Nanobody variants against a Pseudomonadota nucleotidyltransferase substrate binding protein

The target is a nucleotidyltransferase substrate binding protein from Pseudomonadota.

Target sequence: MSELSFEALELSIAALEQGLIEHEQYPQLLTVRDGVIQRFEIAMDVSRQLMIRVLKEVFSLDAASAQKDTIREAAKFGLIADAEAWMGHLAARNRTSHTYDSEIAEQVFSHIPSFLPDARDLLQRLRTHAA

Starting nanobody, numbered sequentially along the chain: EVQLVESGGRLVRTGGSLRLSCAASGRTDGIAIMGWFRQAPGKEREVVAAIMWPDGSAWHADFVKGRFTISRDNAKNTVYLQMNSLKPEDTAVYYCAALSSNDDTGPVDLYWGQGTQVTVSS

Folding the sequences together gives this model.
């Protein structure tokens, strides 16, 4: 049985935190950097999918609106504090398909530390709305 | 679909050791992260440890660092939790979880095992 849940976000944040710790210890290892980028991809995908699910199931937003305007609607309904920051996270996530280019990989990587506190904030807000 | 089967939970004495196992089966090629959660009576479920499937990188919650170690066997699609220096506070049902993607554009899904009881007595 599967269901995307708050624990999915919790698990993905833990993996991303570990990746950043490893990068601090081995900043020149590109495999470590690339692993952090992969964990960011996962955490951002989980975040977006969880926002969509809650918008539809808790706030009764139609599926098309929830998918098309996820971040704006999430901010409107109080799931995130800063829509503009999250638009930046989404833009960074979309660029991960091009991280075979080292310059793009470094740009995406440099963004990731700003995502982590926002992901933790989302997790806390989701738990509050579900409680 | 991914199926998870935990095993190894039992009664142990304070200071003892125990190893939990979780075997994944079904569509396992999409698993990205596996981990262990626990839920004590009257408490919310909490993450204990996680392991990144491609490279084996491991994370442990602060309350278990130095005592618990997550590990894996890729060939068997199995994750382990080695628990040492067990305390009565570690008494809980332990759940295995797998975060998986069904395809590149599909949803990310979290799968759960049925849980295995660990009881630590004085």
């Amino acid at each position: 049985m599967s269901e995307l849940s708050f624990e999915a976000l919790e698990l993905s944040i833990a993996a991303l935190e570990q990746g950043l710790i490893e990068h601090e210890q081995y900043p020149q290892l590109l495999t470590v950097r690339d692993g952090v980028i992969q964990r960011f991809e996962i955490a951002m995908d989980v975040s977006r999918q969880l926002m969509i699910r809650v918008l539809k199931e808790v706030f009764s937003l139609d599926a098309a609106s929830a998918q098309k305007d996820t971040i704006r609607e999430a901010a409107k309904f109080g799931l995130i504090a800063d829509a503009e920051a999250w638009m930046g996270h989404l833009a960074a996530r979309n660029r991960t398909s091009h991280t075979y280019d080292s310059e793009i990989a470094e740009q995406v990587f440099s963004h990731i530390p700003s995502f982590l506190p926002d992901a933790r904030d989302l997790l806390q807000r989701l738990r509050t709305h579900a409680a | 679909e991914v199926q998870l089967v935990e095993s190894g939970g039992r009664l142990v004495r304070t200071g003892g050791s125990l190893r939990l196992s979780c075997a994944a089966s079904g569509r396992t090629d999409g698993i990205a992260i596996m981990g262990w959660f626990r839920q004590a009576p009257g408490k919310e479920r909490e993450v204990v440890a996680a392991i990144m499937w491609p490279d084996g990188s491991a994370w442990h919650a602060d309350f278990v660092k130095g005592r618990f170690t997550i590990s894996r066997d890729n060939a068997k699609n199995t994750v382990y939790l080695q628990m040492n220096s067990l305390k009565p506070e570690d008494t809980a049902v332990y759940y295995c979880a797998a975060l998986s993607s069904n395809d590149d554009t599909g949803p990310v899904d979290l799968y759960w095992g049925q849980g295995t009881q660990v009881t630590v007595s004085s």

Nothing here is measured, as both the structures and the effects on binding are computed predictions.

Round 1 puts tyrosine in place of Leu99 in the binder's CDR3, which appears to impair predicted binding. Leucine lies against target Ala8 and Val46, while tyrosine keeps only Val46. The binder shifts, making new contacts elsewhere but losing hydrogen bonds to target Glu22 and Gln49, which suggests that the ring is too bulky here. The starting design remains the template, the best design so far, on which each new change is made.

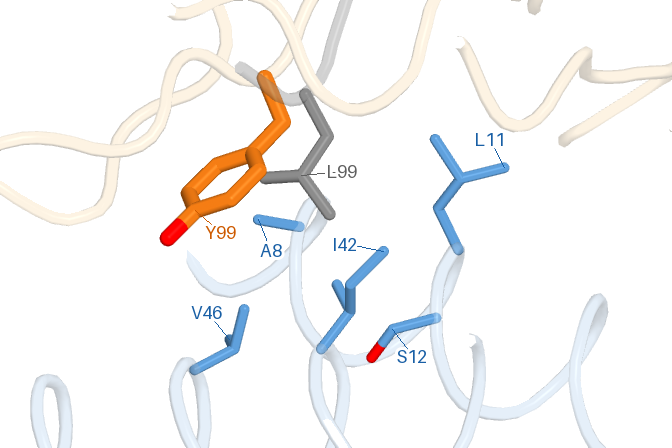
Tyrosine in place of Leu99 near target Ala8, Leu11 and Val46, with the old side chain gray, the new one orange and target residues blue. Each close-up shows one of several predicted models, with close polar atoms joined by dashes; the text follows the consensus of the predictions, so the two can differ.

Round 2 tries aspartate in place of Ser57 in CDR2, and predicted binding stays put. Serine hydrogen-bonds to target Glu22. Aspartate instead hydrogen-bonds to target Gln18 and forms a salt bridge with Arg39, but brings its negative charge close to Glu22. Attraction and repulsion may cancel, and the template keeps serine.

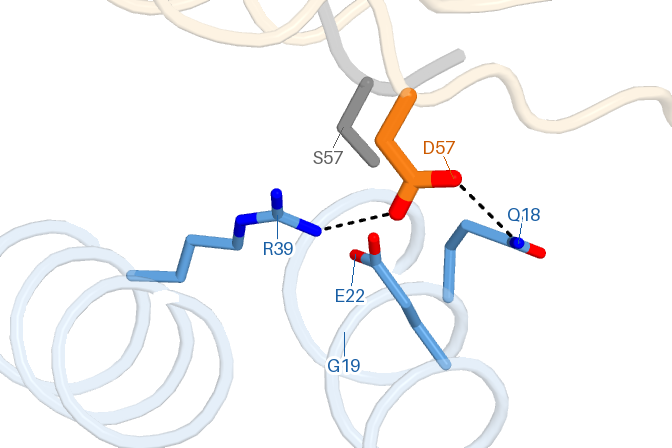
Aspartate in place of Ser57, with target Gln18, Glu22 and Arg39.

In round 3, the variant with phenylalanine in place of Met52 in CDR2 is predicted to be a far stronger binder than the template. Methionine touches target Ala15 and Arg39, whereas the ring rests against Gln38, Arg39 and Ile42. A flat, rigid side chain probably covers the nonpolar parts of these residues better than a flexible one. Phe52 is carried forward.

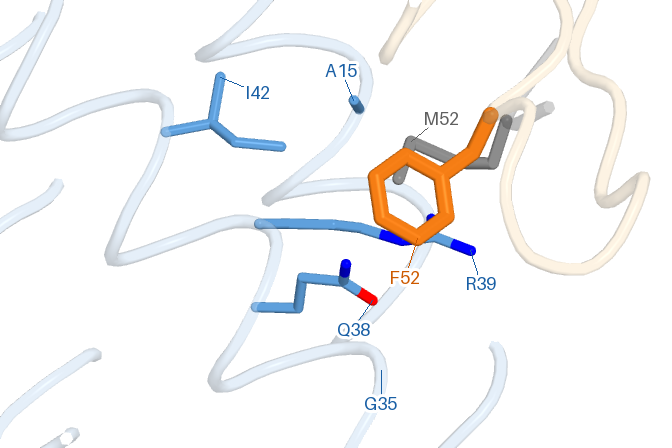
Phenylalanine in place of Met52, with target Ala15, Gln38, Arg39 and Ile42.

With glutamine in place of Trp59 in CDR2, in round 4, modelled affinity goes down. Tryptophan spans target Ala14, Ala15 and Gln18, and glutamine no longer reaches Ala15. Alanines leave a shallow, nonpolar patch on a helix, which a broad indole likely covers better than a narrow polar side chain. Trp59 stays.

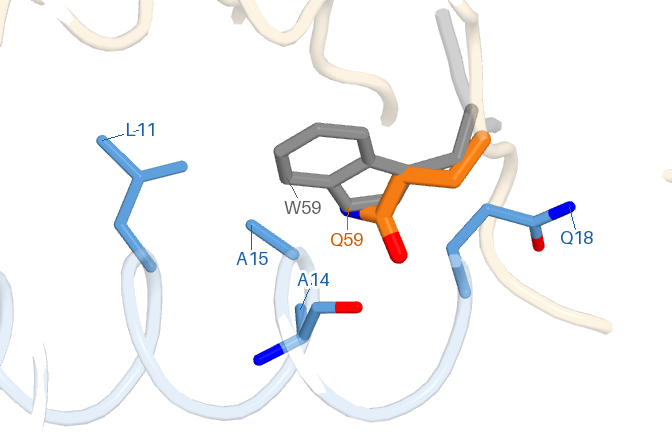
Glutamine in place of Trp59, with target Ala14, Ala15 and Gln18.

Round 5 combines isoleucine in place of Leu99 with arginine in place of Tyr111, both in CDR3, and the prediction classes the pair as affinity-enhancing. Position 99 keeps target Ala8 and trades Val46 for Leu11 and Ser12, while position 111 touches target Ser2 as before. Binder Ile33 also gains contact with target Ser12, Ala15 and Ile42. Closer nonpolar packing is a plausible cause, although neither change is tested alone. Both enter the template.

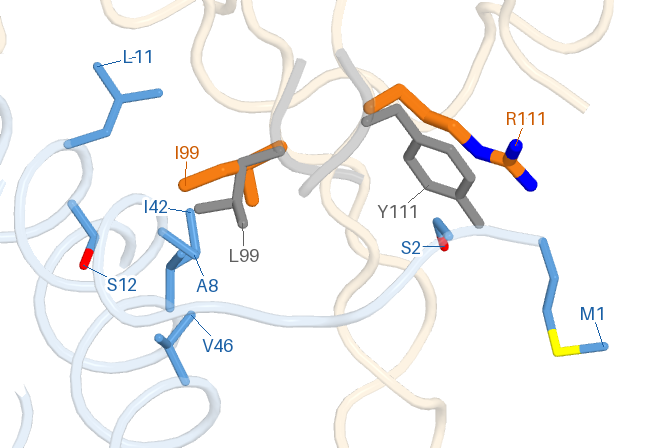
Isoleucine in place of Leu99 and arginine in place of Tyr111, with target Ser2, Ala8, Leu11 and Ser12.

Round 6 sets tyrosine in place of Ala58 in CDR2 and lysine in place of Asp109 in CDR3 against the template, and the predicted advantage lies heavily with the template. Position 58 only grazes the target with either residue. Lysine gives up the aspartate's hydrogen bond to target Ser2 and finds no lasting partner, while binder Ile33 and Val47 lose some packing. The two changes cannot be told apart here, and both are dropped.

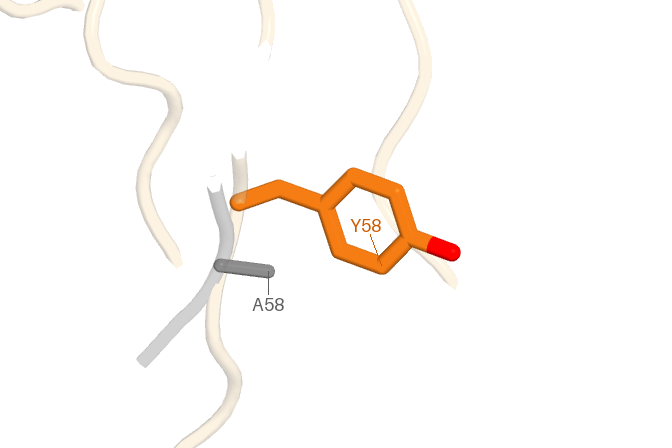
Tyrosine in place of Ala58, with no target residue near enough to draw.

Round 7 uses valine in place of Phe52 and threonine in place of Asp55, a CDR2 pair that appears to impair predicted binding severely. In the current template the ring touches target Gly35, Gln38 and Arg39, but valine reaches only Arg39. Threonine cannot replace the aspartate's salt bridge to that same arginine. Either loss could matter, and the template stands.

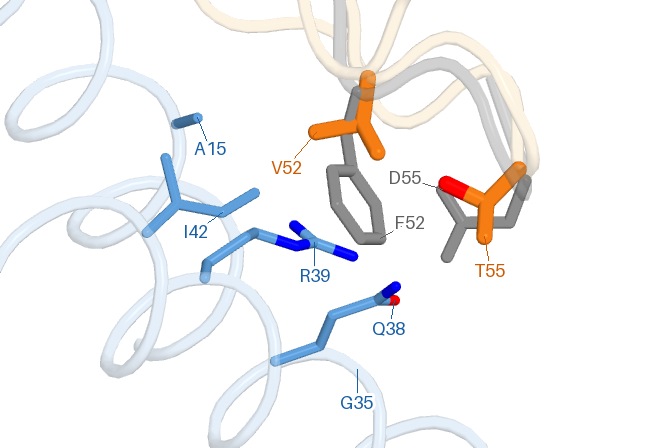
Valine in place of Phe52 and threonine in place of Asp55, with target Gly35, Gln38 and Arg39.

In round 8, with leucine in place of Ile33 in CDR1 and glutamate in place of Trp59, computed binding falls a long way. Leucine retains the isoleucine's contacts with target Leu11, Ser12, Ala15 and Ile42. Glutamate keeps target Gln18 but loses Ala14. Uncovering the alanine patch would agree with round 4, though the leucine may contribute too. Neither change is kept.

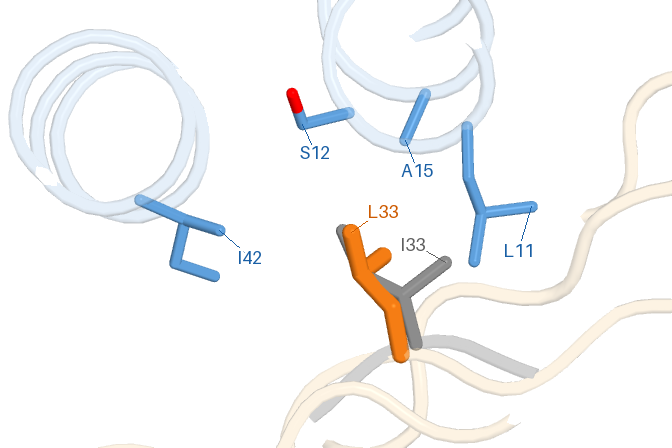
Leucine in place of Ile33, with target Leu11, Ser12, Ala15 and Ile42.

The round 9 variant, with glutamine in place of Phe52 and tyrosine in place of Ser57, is expected to be a far weaker binder than the template. It removes both the ring at 52 and the serine that now hydrogen-bonds to target Glu22 and Arg39. The complex cannot be modelled reliably, so the new side chains' contacts are unknown, and the variant is set aside.

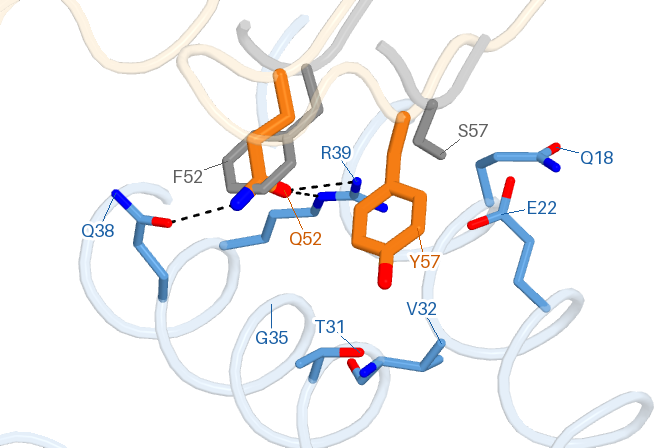
Glutamine in place of Phe52 and tyrosine in place of Ser57, with target Glu22, Gln38 and Arg39.

Under round 10's change, serine in place of Ile33, predicted affinity drops sharply. Serine still touches target Leu11 but no longer meets Ser12, Ala15 or Ile42. Isoleucine seems to fill the space among these helical residues, where a small polar side chain would leave a gap. Ile33 is retained.

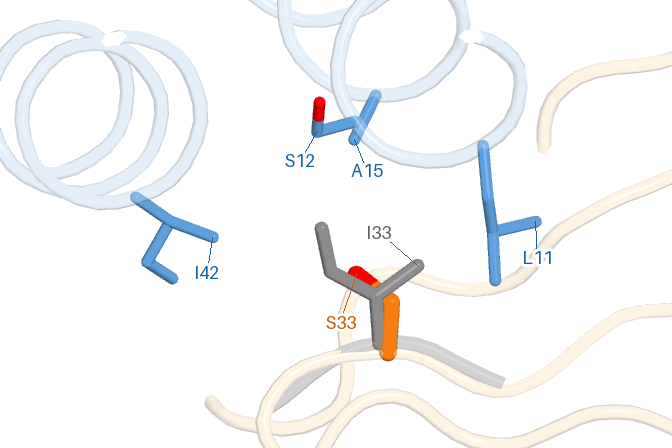
Serine in place of Ile33, with target Leu11, Ser12, Ala15 and Ile42.

Round 11 pairs glutamate in place of Asp55 with serine in place of Ile99, and is predicted to be strongly affinity-lowering. In the template, Asp55 pairs with target Arg39 and Ile99 sits against target Ala8, Leu11 and Ser12. Glutamate keeps the charge on a longer arm and serine removes nonpolar bulk, but with no trustworthy placement of the variant, contacts cannot settle the cause. The template is unchanged.

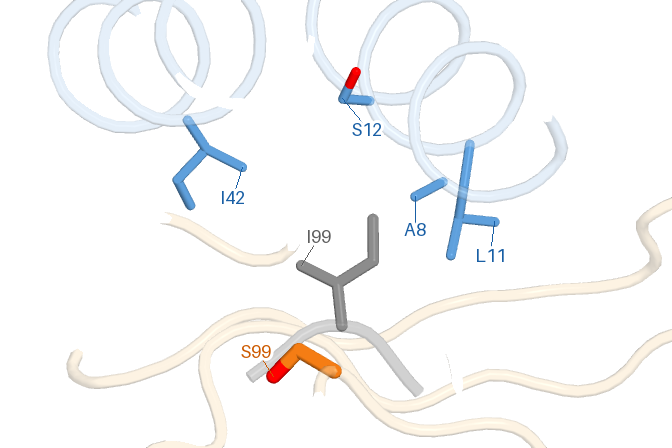
Serine in place of Ile99, with target Ala8, Leu11 and Ser12.

Round 12 compares glutamine in place of Asp104 in CDR3 with the template, and the prediction is a tie. The aspartate's backbone hydrogen-bonds to target Arg93, while glutamine makes no persistent contact. That bond probably contributes little. Asp104 stays.

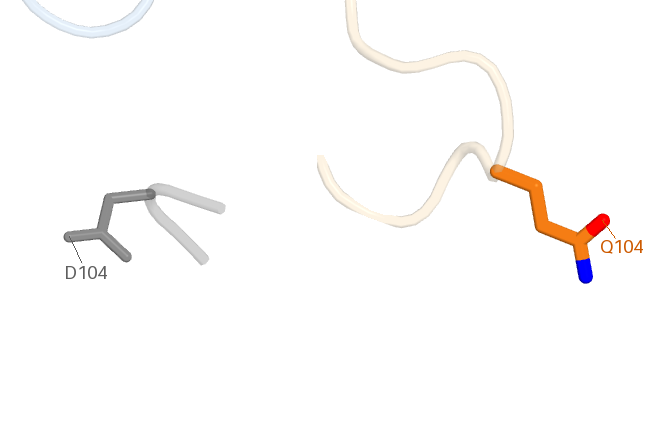
Glutamine in place of Asp104, with the old binder laid onto the new pose and no target residue near enough to draw.

In round 13, glutamate in place of both Gly35 in the binder's CDR1 and Ala50 in its CDR2 appears to impair modelled binding greatly. Both small residues just brush target Leu11, and Ala50 also grazes target Ala14. The variant has no dependable binding arrangement, but long, charged side chains plausibly fit poorly against this nonpolar surface. Neither is adopted.

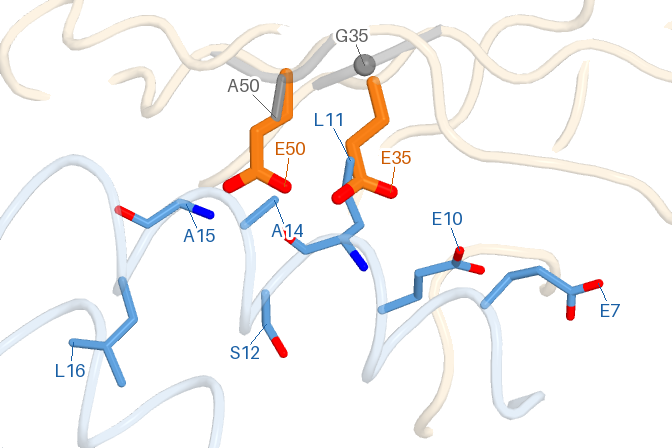
Glutamate in place of binder Gly35 and Ala50, laid onto the earlier design's pose, with target Glu10, Leu11 and Ala14.

Round 14 places tyrosine at the position of Phe52, and predicted binding stays about level. The ring keeps target Gly35, Gln38 and Arg39, and a hydrogen bond to Gln38 forms, while binder Asp55 loses its salt bridge to Arg39. The gain and loss may offset each other. The template keeps phenylalanine.

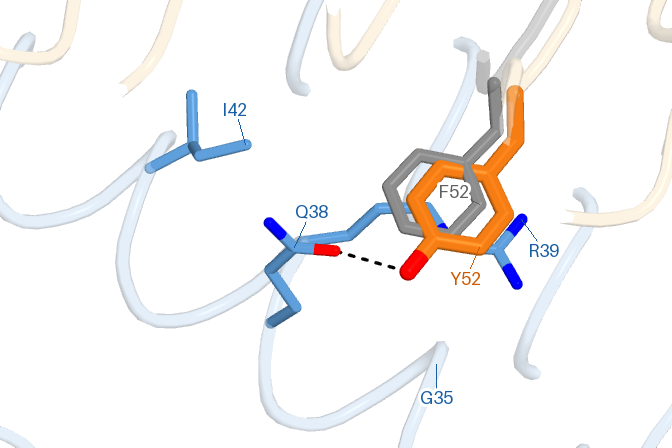
Tyrosine in place of Phe52, with target Gly35, Gln38 and Arg39.

With leucine in place of Phe52, the round 15 variant is modelled as a far weaker binder. Leucine holds on to target Arg39 but loses Gly35 and Gln38. Taken with methionine and tyrosine, this suggests that the site needs an aromatic ring's shape and that hydrophobicity alone is not enough. Phe52 remains.

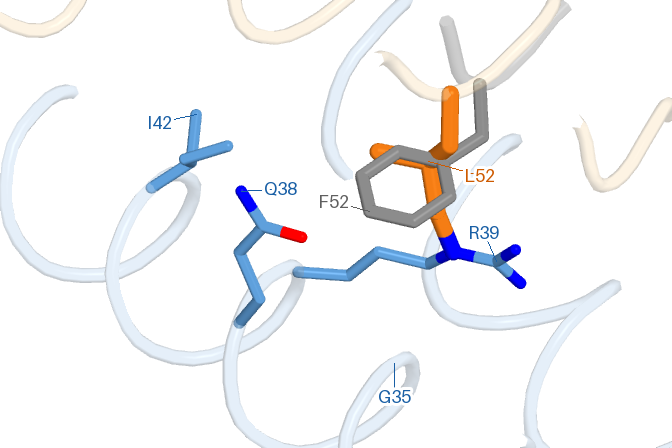
Leucine in place of Phe52, with target Gly35, Gln38 and Arg39.

Under glutamine in place of Phe52 and serine in place of Val108 in CDR3, in round 16, computed affinity goes down steeply. Glutamine keeps target Arg39 and hydrogen-bonds to the backbone of Ala15, but leaves Gly35 and Gln38. Serine exchanges the valine's packing against target Val46 for contact with Gln49 and Leu50, including a further hydrogen bond to Gln49. The new polar bonds apparently do not repay the lost packing, and neither change is kept.

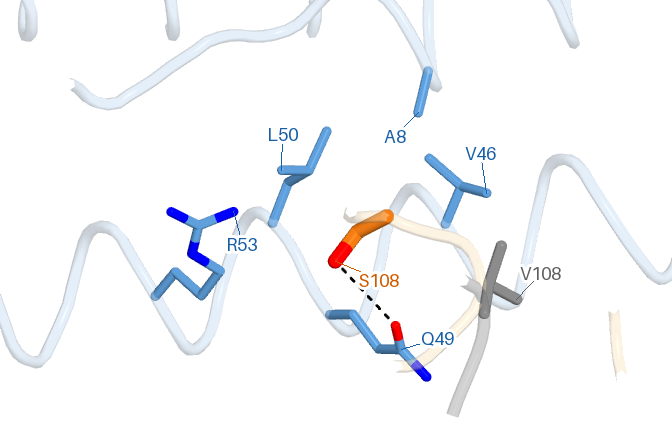
Serine in place of Val108, with the old binder laid onto the new pose, near target Val46, Gln49 and Leu50.

Round 17, arginine in place of Leu110 in CDR3, is rated strongly affinity-lowering by the prediction. Leucine rests on target Glu7 and Ala8, while arginine finds no stable contact despite the nearby glutamate. Binder Val108 also loses target Val46 and Gln49, and binder Ile33 loses target Leu11, so the leucine may anchor its loop. Leu110 stays.

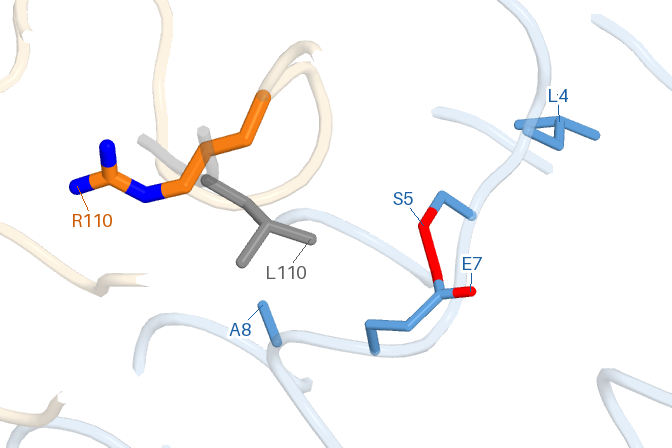
Arginine in place of Leu110, with target Leu4, Glu7 and Ala8.

Round 18 weighs glutamate in place of Pro107 and tryptophan in place of Val108, both in CDR3, against the template, and the predicted advantage goes to the variant. Glutamate lies against target Gln49, which proline only skims. Tryptophan preserves the contact with target Val46 and the backbone hydrogen bond to Gln49, extends to Ile42 and Asp45, and hydrogen-bonds to Asp45. An indole offers both a broad surface and a hydrogen bond donor, which may suit this mixed patch, though neither change is isolated. Both are kept.

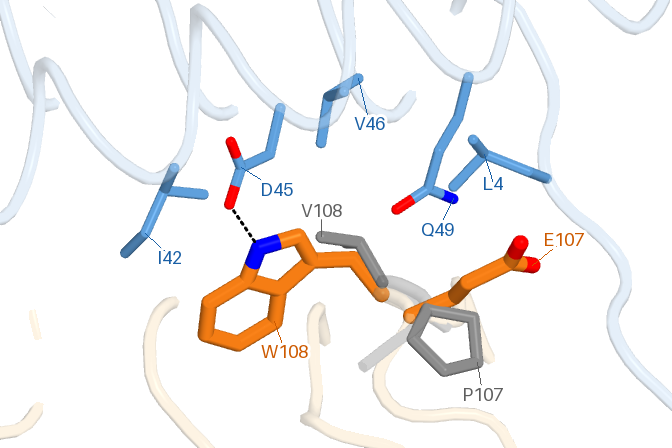
Glutamate in place of Pro107 and tryptophan in place of Val108, with target Ile42, Asp45, Val46 and Gln49.

The best design overall is that of round 18, which differs from the start by Phe52, Ile99, Glu107, Trp108 and Arg111. It is predicted to bind far better than the start, and its interface is modelled with confidence.

Its sequence: EVQLVESGGRLVRTGGSLRLSCAASGRTDGIAIMGWFRQAPGKEREVVAAIFWPDGSAWHADFVKGRFTISRDNAKNTVYLQMNSLKPEDTAVYYCAAISSNDDTGEWDLRWGQGTQVTVSS

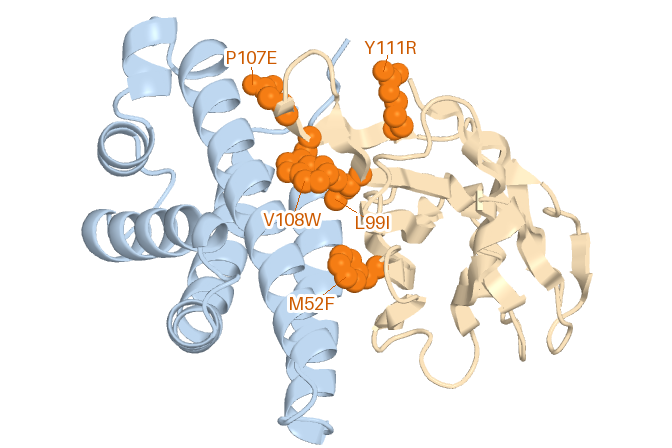
The whole final complex, with the target pale blue, the binder pale orange and side chains that differ from the start as orange spheres.

The predictions favor a binder that covers the target's helices with closely fitted nonpolar side chains. Binder Ile33, Ile99 and Leu110 cover the surface around target Ala8, Leu11 and Ala15, with small residues at binder positions 35 and 50 alongside. The clearest preference is for phenylalanine or tyrosine at 52, against target Gln38 and Arg39. Tryptophan is favored at 59, over target Ala14 and Gln18, and, together with Glu107, at 108, over target Ile42, Asp45 and Val46. Short polar residues at 55 and 57 meet target Arg39, although the extra salt bridge from aspartate at 57 brings no predicted gain.

The predictions argue against a nonaromatic residue at 52, a bulky ring at 99, and polar or charged replacements at 33, 59 and 110. On the less certain evidence of paired changes, they also disfavor glutamates at 35 and 50 and serine at 99 or 108. Added hydrogen bonds are not expected to make up for lost nonpolar fit on this surface.